Q: The target is a bacterial glutaredoxin domain-containing protein, with this sequence: MEIVSYGNASKEKLDQEEVERLLVQVKKVKVAKGKKILTFDNLRNEHKQILDSILGRSGTLRSPTLQIGDQLIVGYNEELYQNLQQ

The starting minibinder is: SRIILYVFVPEGSEYAREIRRAMAQMPEGADFEVEFRDKLPPPDEERRQIMDALRHILDYLNQ

Here is the predicted structure of the unmutated complex.
């Protein structure tokens, strides 16, 4: 087996490159912003807005983040997690 | 369907053991895993949010 590492710098948190790979696997992104929920259904057209919402100041993915089915759920609030089936 | 929770909790830490104990309450055969991605312990608020998220995931899986 050949192991090839590209762009592998830090293992502490998910950086933008890793986040981009996650975004390819989903069709919808929901983001907790306080008690509000931002919903993004058009990932190509909303790409910049999505990155601005899910990456912190250091350029790493916010925590916690849940991948469920074809959705990515970023951050935490009670309403968001109470409605996982939607 | 596959469920992955990404948490910024060091593997091998007391926080990771708490999370794994909560995961042991998940239904058998559930396609759920947790990805540990940090070397530093999280703040208490984030820890609480992670444990609350796990509780909601458990409820979801038990429906």
């Amino acid at each position: 087996m050949e192991i090839v590492s590209y762009g592998n710098a830090s293992k502490e948190k998910l950086d933008q490159e890793e986040v981009e790979r996650l975004l390819v696997q989903v069709k919808k992104v929901k983001v907790a912003k306080g008690k509000k929920i931002l919903t993004f259904d058009n990932l190509r057209n909303e790409h910049k807005q999505i990155l601005d919402s899910i990456l912190g100041r250091s350029g790493t993915l916010r925590s916690p983040t849940l991948q469920i089915g074809d959705q990515l759920i970023v951050g935490y609030n009670e309403e968001l997690y109470q409605n996982l089936q939607q | 369907s596959r469920i992955i929770l990404y948490v910024f909790v060091p593997e091998g830490s007391e926080y990771a053991r708490e999370i794994r104990r909560a995961m042991a309450q998940m239904p058998e055969g559930a396609d759920f895993e947790v990805e540990f991605r940090d070397k530093l312990p999280p703040p208490d608020e984030e820890r609480r949010q992670i444990m609350d998220a796990l509780r909601h995931i458990l409820d979801y899986l038990n429906q």

A: Every gain, loss or lack of change described here, like every structure, is computed rather than measured.

Q: What does I3Q do in the binder's first strand?

A: Predicted binding is reduced. The binder's Ile3 rests against the target's Ile68, and so does Gln3. The contact survives, but a polar amide is probably a poorer partner for that hydrophobic side chain. The starting design remains the template.

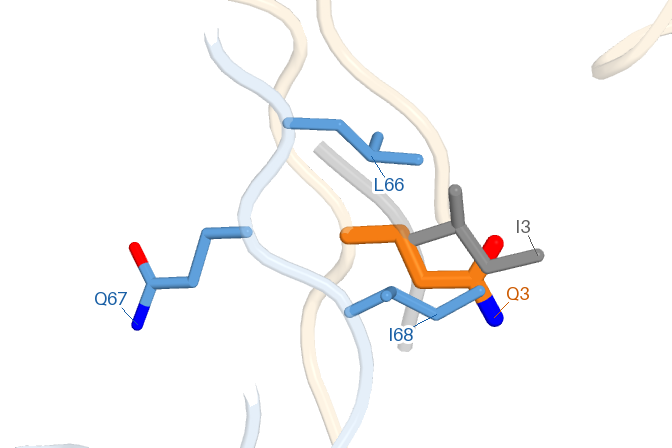
The I3Q swap, with the old side chain in gray, the new one in orange, and the target's Leu66, Gln67 and Ile68 in blue. Each close-up shows one of several predicted models, with close polar atoms joined by dashes; the text follows the consensus of the predictions, so the two can differ.

Q: How about R37K in the second strand, together with A53H in the second helix?

A: This mutant is expected to reduce affinity sharply. In the template, Arg37 touches the target's Leu14 and forms a salt bridge with its Glu18, while Ala53 sits against the target's Tyr76 and Tyr81. The mutant cannot be placed reliably on the target, so its contacts are unknown, and neither swap can be blamed alone.

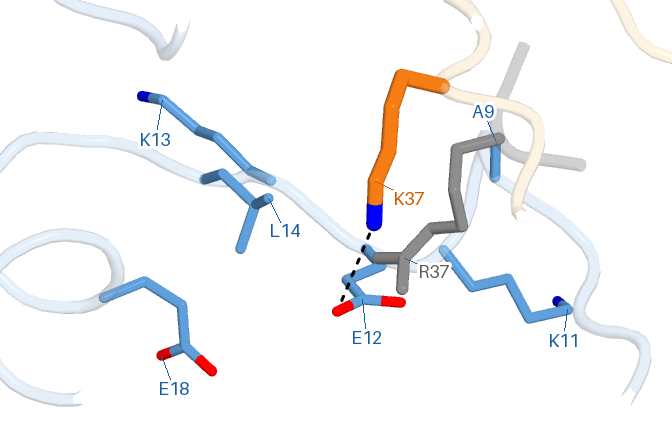
R37K near the target's Lys11 to Leu14 and Glu18.

Q: And I57F, in the second helix?

A: Predicted binding is greatly reduced. Phe57 meets the target's Leu66 just as Ile57 does, but the binder's Glu46 and His56 lose their hydrogen bonds to the target's Ser63 and Glu78, respectively. The larger ring may nudge the helix out of position.

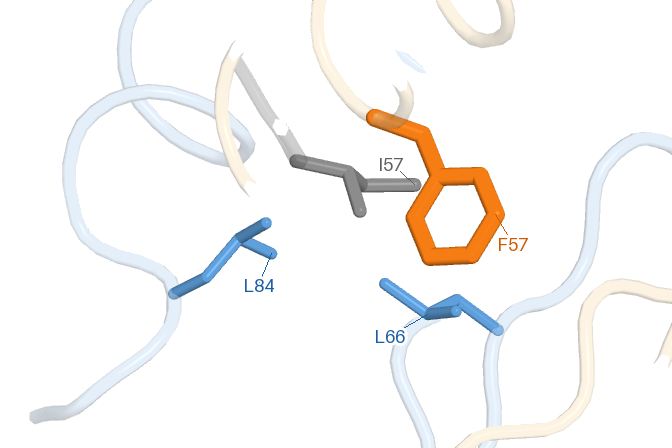
I57F beside the target's Leu66 and Leu84.

Q: What happens with D38A, in the loop after the second strand?

A: It is expected to enhance affinity, and this mutant becomes the template. Asp38 lies against the target's Lys13, whereas Ala38 makes a backbone-to-backbone hydrogen bond with the target's Lys11. A small, uncharged side chain may let the two main chains settle together.

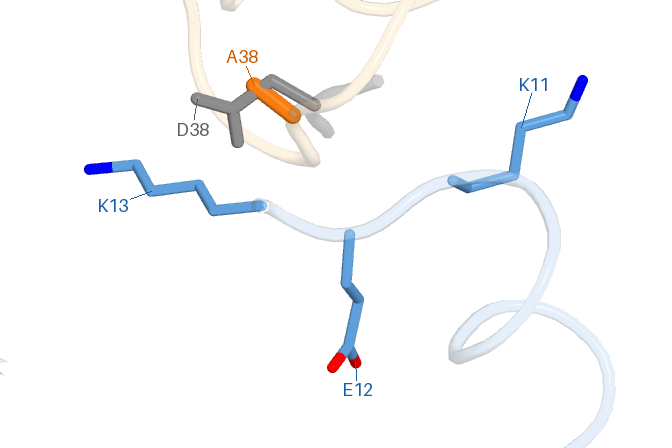
D38A with the target's Lys11, Glu12 and Lys13.

Q: What if R37T is combined with Y60F, in the second helix?

A: The pair is expected to hurt badly. Arg37 in this template contacts the target's Glu12 and Leu14, hydrogen-bonds to the Glu12 backbone and pairs with Glu18. Thr37 only grazes the nearby target loop, and the binder shifts. Phe60 keeps the contacts of Tyr60 with the target's Ile68, Leu84 and Gln85, so position 37 is the likelier cause, though this mutant does not separate them.

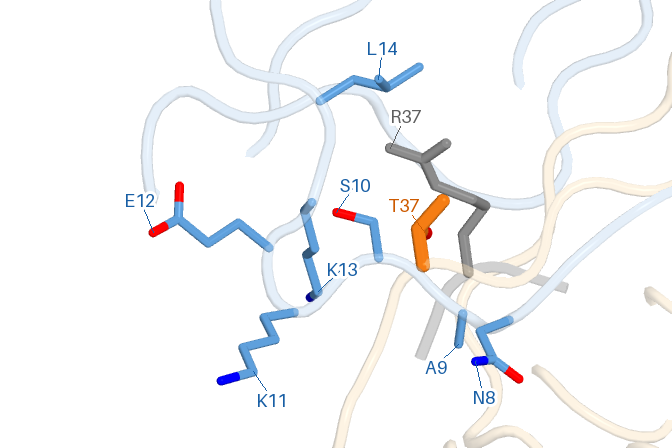
R37T alongside the target's Asn8 to Leu14.

Q: How does F8I, in the first strand, fare?

A: Predicted binding drops steeply. The binder's Phe8 spans the target's Lys13, Leu61, Arg62 and Ser63. Ile8 keeps only the contact and backbone hydrogen bond with Ser63, suggesting that its branched shape cannot reach across this site. New contacts elsewhere, with the target's Tyr6 and Gly7, do not compensate.

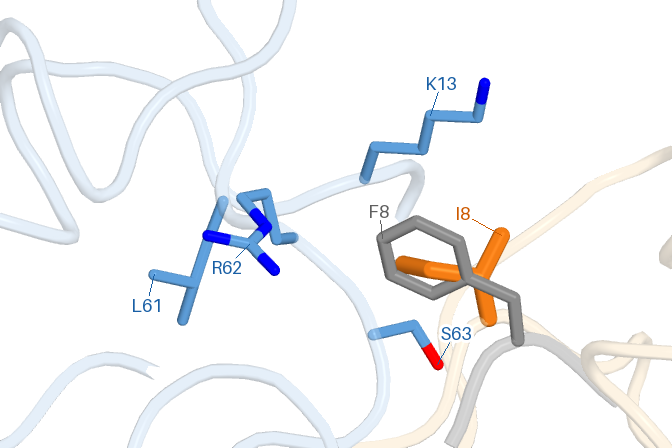
F8I with the target's Lys13, Leu61, Arg62 and Ser63.

Q: What about F36Q, in the second strand?

A: It is expected to reduce affinity. Phe36 only brushes the target's Lys11, and Gln36 finds a contact with the target's Ser5. However, the binder's Phe8 loses its contact with Arg62 and its hydrogen bond to Ser63, and Arg37 loses its bond to the target's Glu12 backbone. The ring at 36 may help position other binder residues.

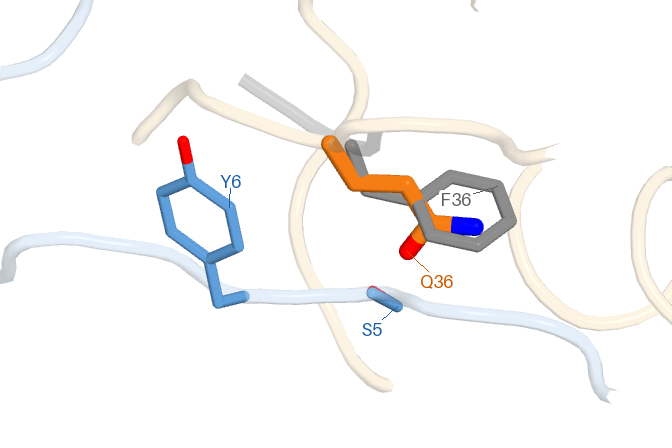
F36Q near the target's Ser5 and Tyr6.

Q: And R37A on its own?

A: Predicted binding is strongly reduced. Ala37 hardly reaches the target, giving up the salt bridge with Glu18, the hydrogen bond to Glu12 and the contact with Leu14. This single swap isolates the importance of Arg37, which probably offers both a long surface for packing and a complementary charge.

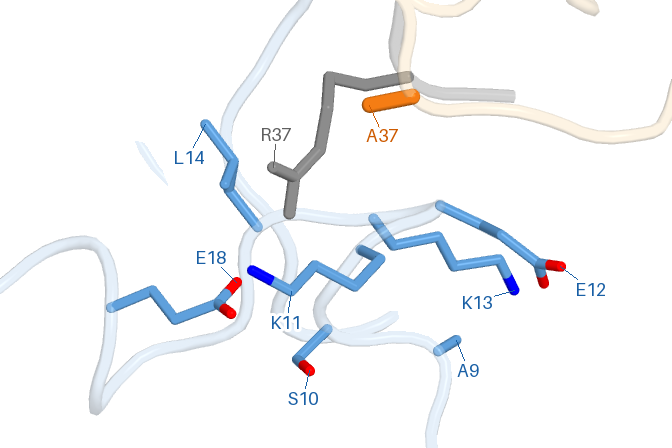
R37A with the target's Ala9 to Leu14 and Glu18.

Q: What does L58R do in the second helix?

A: Predicted binding is improved, so Arg58 joins Ala38 in the template. Neither leucine nor arginine here makes a lasting contact with the target. The binder's His56 gains a hydrogen bond to the target's Tyr76, which hints at an indirect effect, but the contacts do not establish a cause.

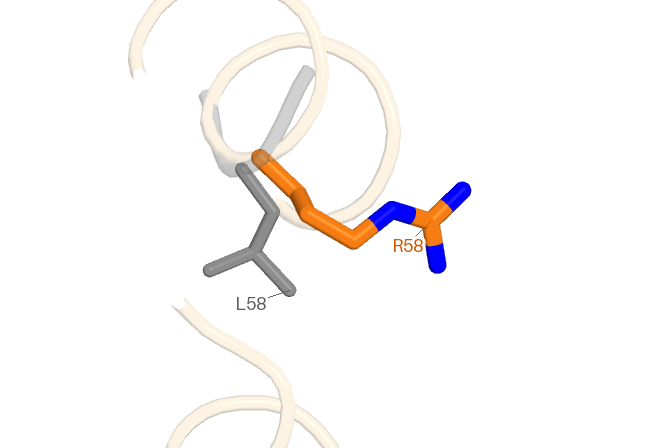
L58R, with no target residue close enough to be drawn.

Q: How about I3L together with R37F?

A: This mutant is expected to hurt. Leu3 touches the target's Leu66 as well as Ile68, and Phe37 lies along the target's Lys11 to Leu14. The ring cannot replace arginine's salt bridge with Glu18 or its hydrogen bond to Glu12, and the binder's Arg55 also loses a salt bridge with the target's Glu78. The added packing seems not to repay the polar losses, although either swap could contribute.

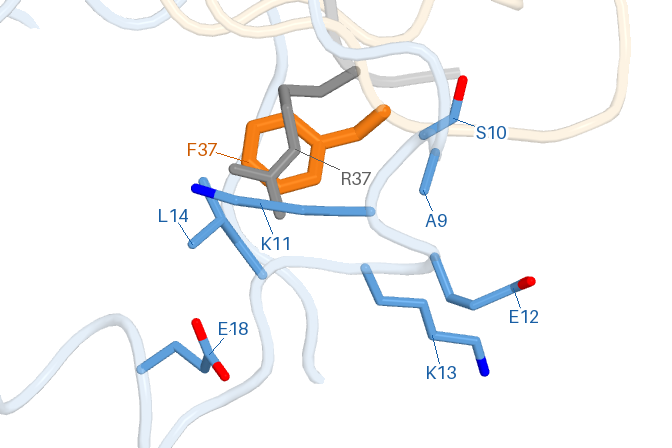
R37F beside the target's Ala9 to Leu14 and Glu18.

Q: What comes of F8W?

A: Predicted binding is essentially unchanged, and the template keeps Phe8. Trp8 retains the phenylalanine's contacts, adds the target's Leu14 and hydrogen-bonds to the backbone of its Leu61. Elsewhere, the salt bridge from the binder's Arg55 to Glu78 is lost. The site appears to have room for a larger ring without rewarding it.

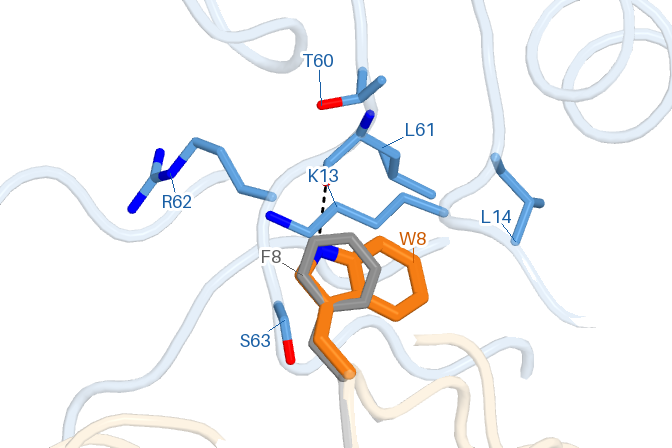
F8W with the target's Lys13, Leu14 and Thr60 to Ser63.

Q: And Q49F with H56M, both in the second helix?

A: Expected affinity stays about the same, so neither swap is carried forward. Phe49 leans on the target's Tyr76 as Gln49 does. Met56 keeps histidine's contacts with the target's Tyr81 and Gln82, but lets go of Tyr76 and Glu78, including both hydrogen bonds. Those bonds may be dispensable, or the two swaps may offset each other.

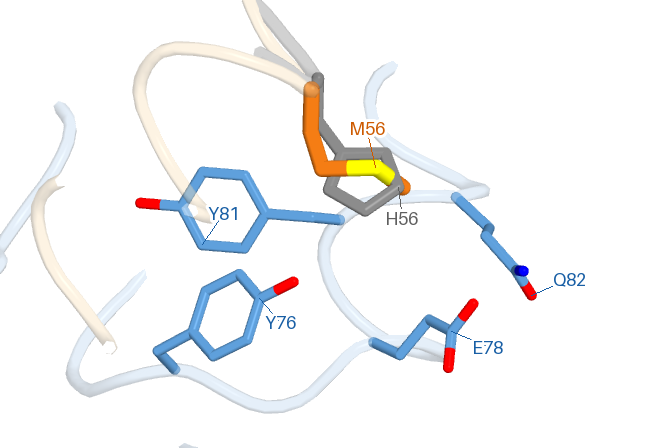
H56M among the target's Tyr76, Glu78, Tyr81 and Gln82.

Q: What does E46L do, earlier in that helix?

A: It is expected to reduce affinity substantially. The binder's Glu46 hydrogen-bonds to the target's Ser63, while Leu46 merely rests against it. The binder's Arg37 and Ala38 also lose their hydrogen bonds to the target's backbone, and Arg55 loses its salt bridge. The penalty may reflect this wider disturbance.

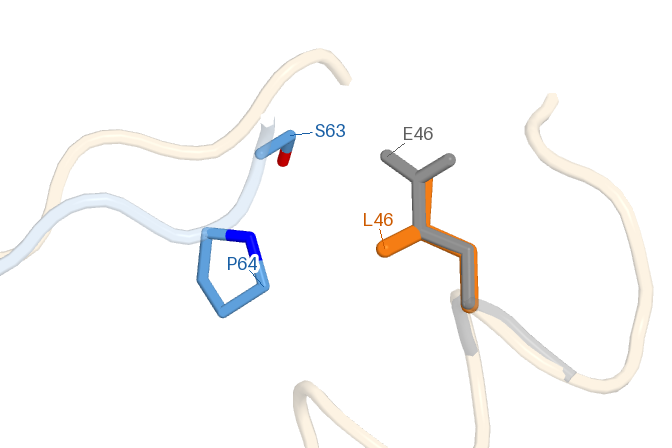
E46L next to the target's Ser63 and Pro64.

Q: What happens when F8N and A38G are made together?

A: Predicted binding is improved, and both swaps enter the template. Asn8 keeps the contacts with the target's Lys13 and Ser63, and trades the ring's packing against Leu61 and Arg62 for a hydrogen bond to the Leu61 backbone. Gly38 preserves the main-chain bond with the target's Lys11, and the binder's Tyr6 gains a hydrogen bond to the target's Gln67. An amide may suit the exposed backbone, and glycine may relax the binder's loop, but the credit cannot be divided.

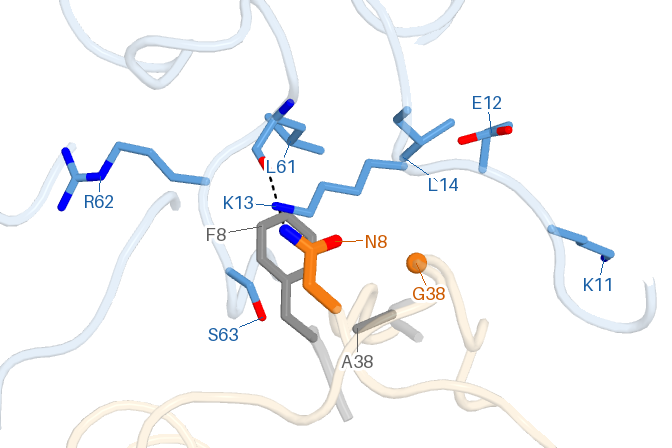
F8N and A38G with the target's Lys11 to Leu14 and Leu61 to Ser63.

Q: How does E46V fare?

A: Predicted binding is about unchanged, and Glu46 stays. Val46 touches the target's Ser63 without the glutamate's hydrogen bond. Losing that bond is therefore not always costly. The contrast with leucine could come from side-chain shape or from the different template.

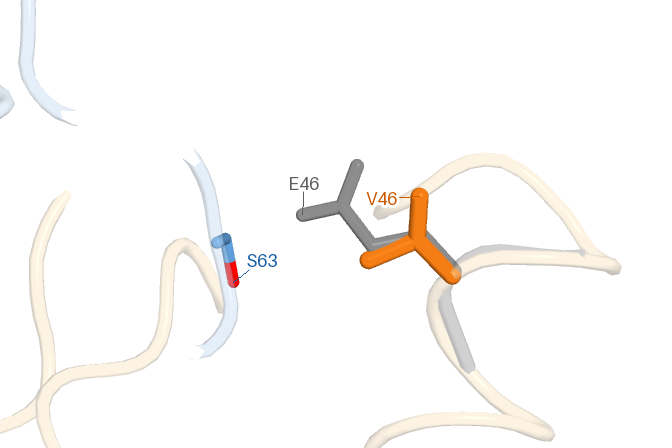
E46V beside the target's Ser63.

Q: What about I4V in the first strand, with L40M in the loop after the second?

A: No clear change in affinity is expected, and the template stands. Like Ile4, Val4 pairs with the target's Gln67 through its backbone, which either residue can supply. Met40 keeps leucine's contact with the target's Ser5 and adds the target's Val4. Some contacts elsewhere disappear, including the hydrogen bond from the binder's Tyr6 to Gln67.

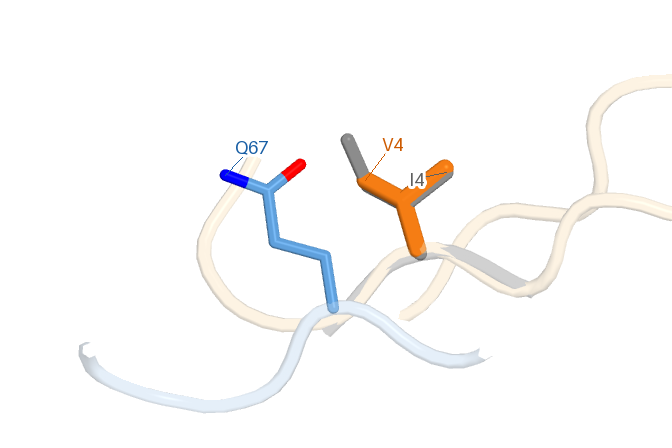
I4V next to the target's Gln67.

Q: Which design comes out best overall?

A: The template carrying F8N, D38G and L58R relative to the start. Its predicted binding is greatly improved over the starting design, and its interface is modelled with confidence.

Its sequence is: SRIILYVNVPEGSEYAREIRRAMAQMPEGADFEVEFRGKLPPPDEERRQIMDALRHIRDYLNQ

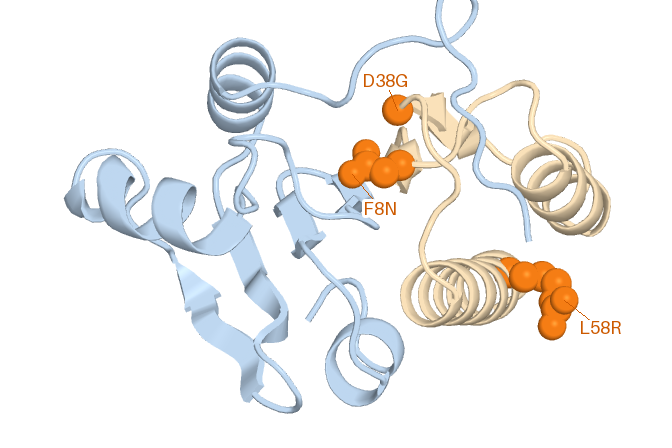
The whole final complex, with the target in pale blue, the binder in pale orange and the side chains that differ from the start as orange spheres.

Q: So what does this target want from a binder?

A: The predictions favor a first strand whose Ile4 and Tyr6 pair through their backbones with the target's Gln67 and Thr65, with a hydrophobic residue at position 3 against the target's Ile68. Position 8 does best when it reaches the target's Lys13 and Leu61 as well as Ser63, as phenylalanine, tryptophan and asparagine all do.

Around the second strand, they favor Arg37 for its reach to the target's Glu12, Leu14 and Glu18, with Phe36 before it and a small residue, alanine or glycine, at 38 to bond with the target's Lys11 backbone.

In the second helix, the favored design sets Ala53, His56, Ile57 and Tyr60 against the largely hydrophobic surface formed by the target's Leu66, Ile68, Tyr76, Tyr81 and Leu84. Arginine is preferred to leucine at 58, away from the interface, and position 46 accepts glutamate or, in the best template, valine.

The predictions argue against replacing Arg37, and against glutamine at 3 or 36, isoleucine at 8, leucine at 46 and phenylalanine at 57.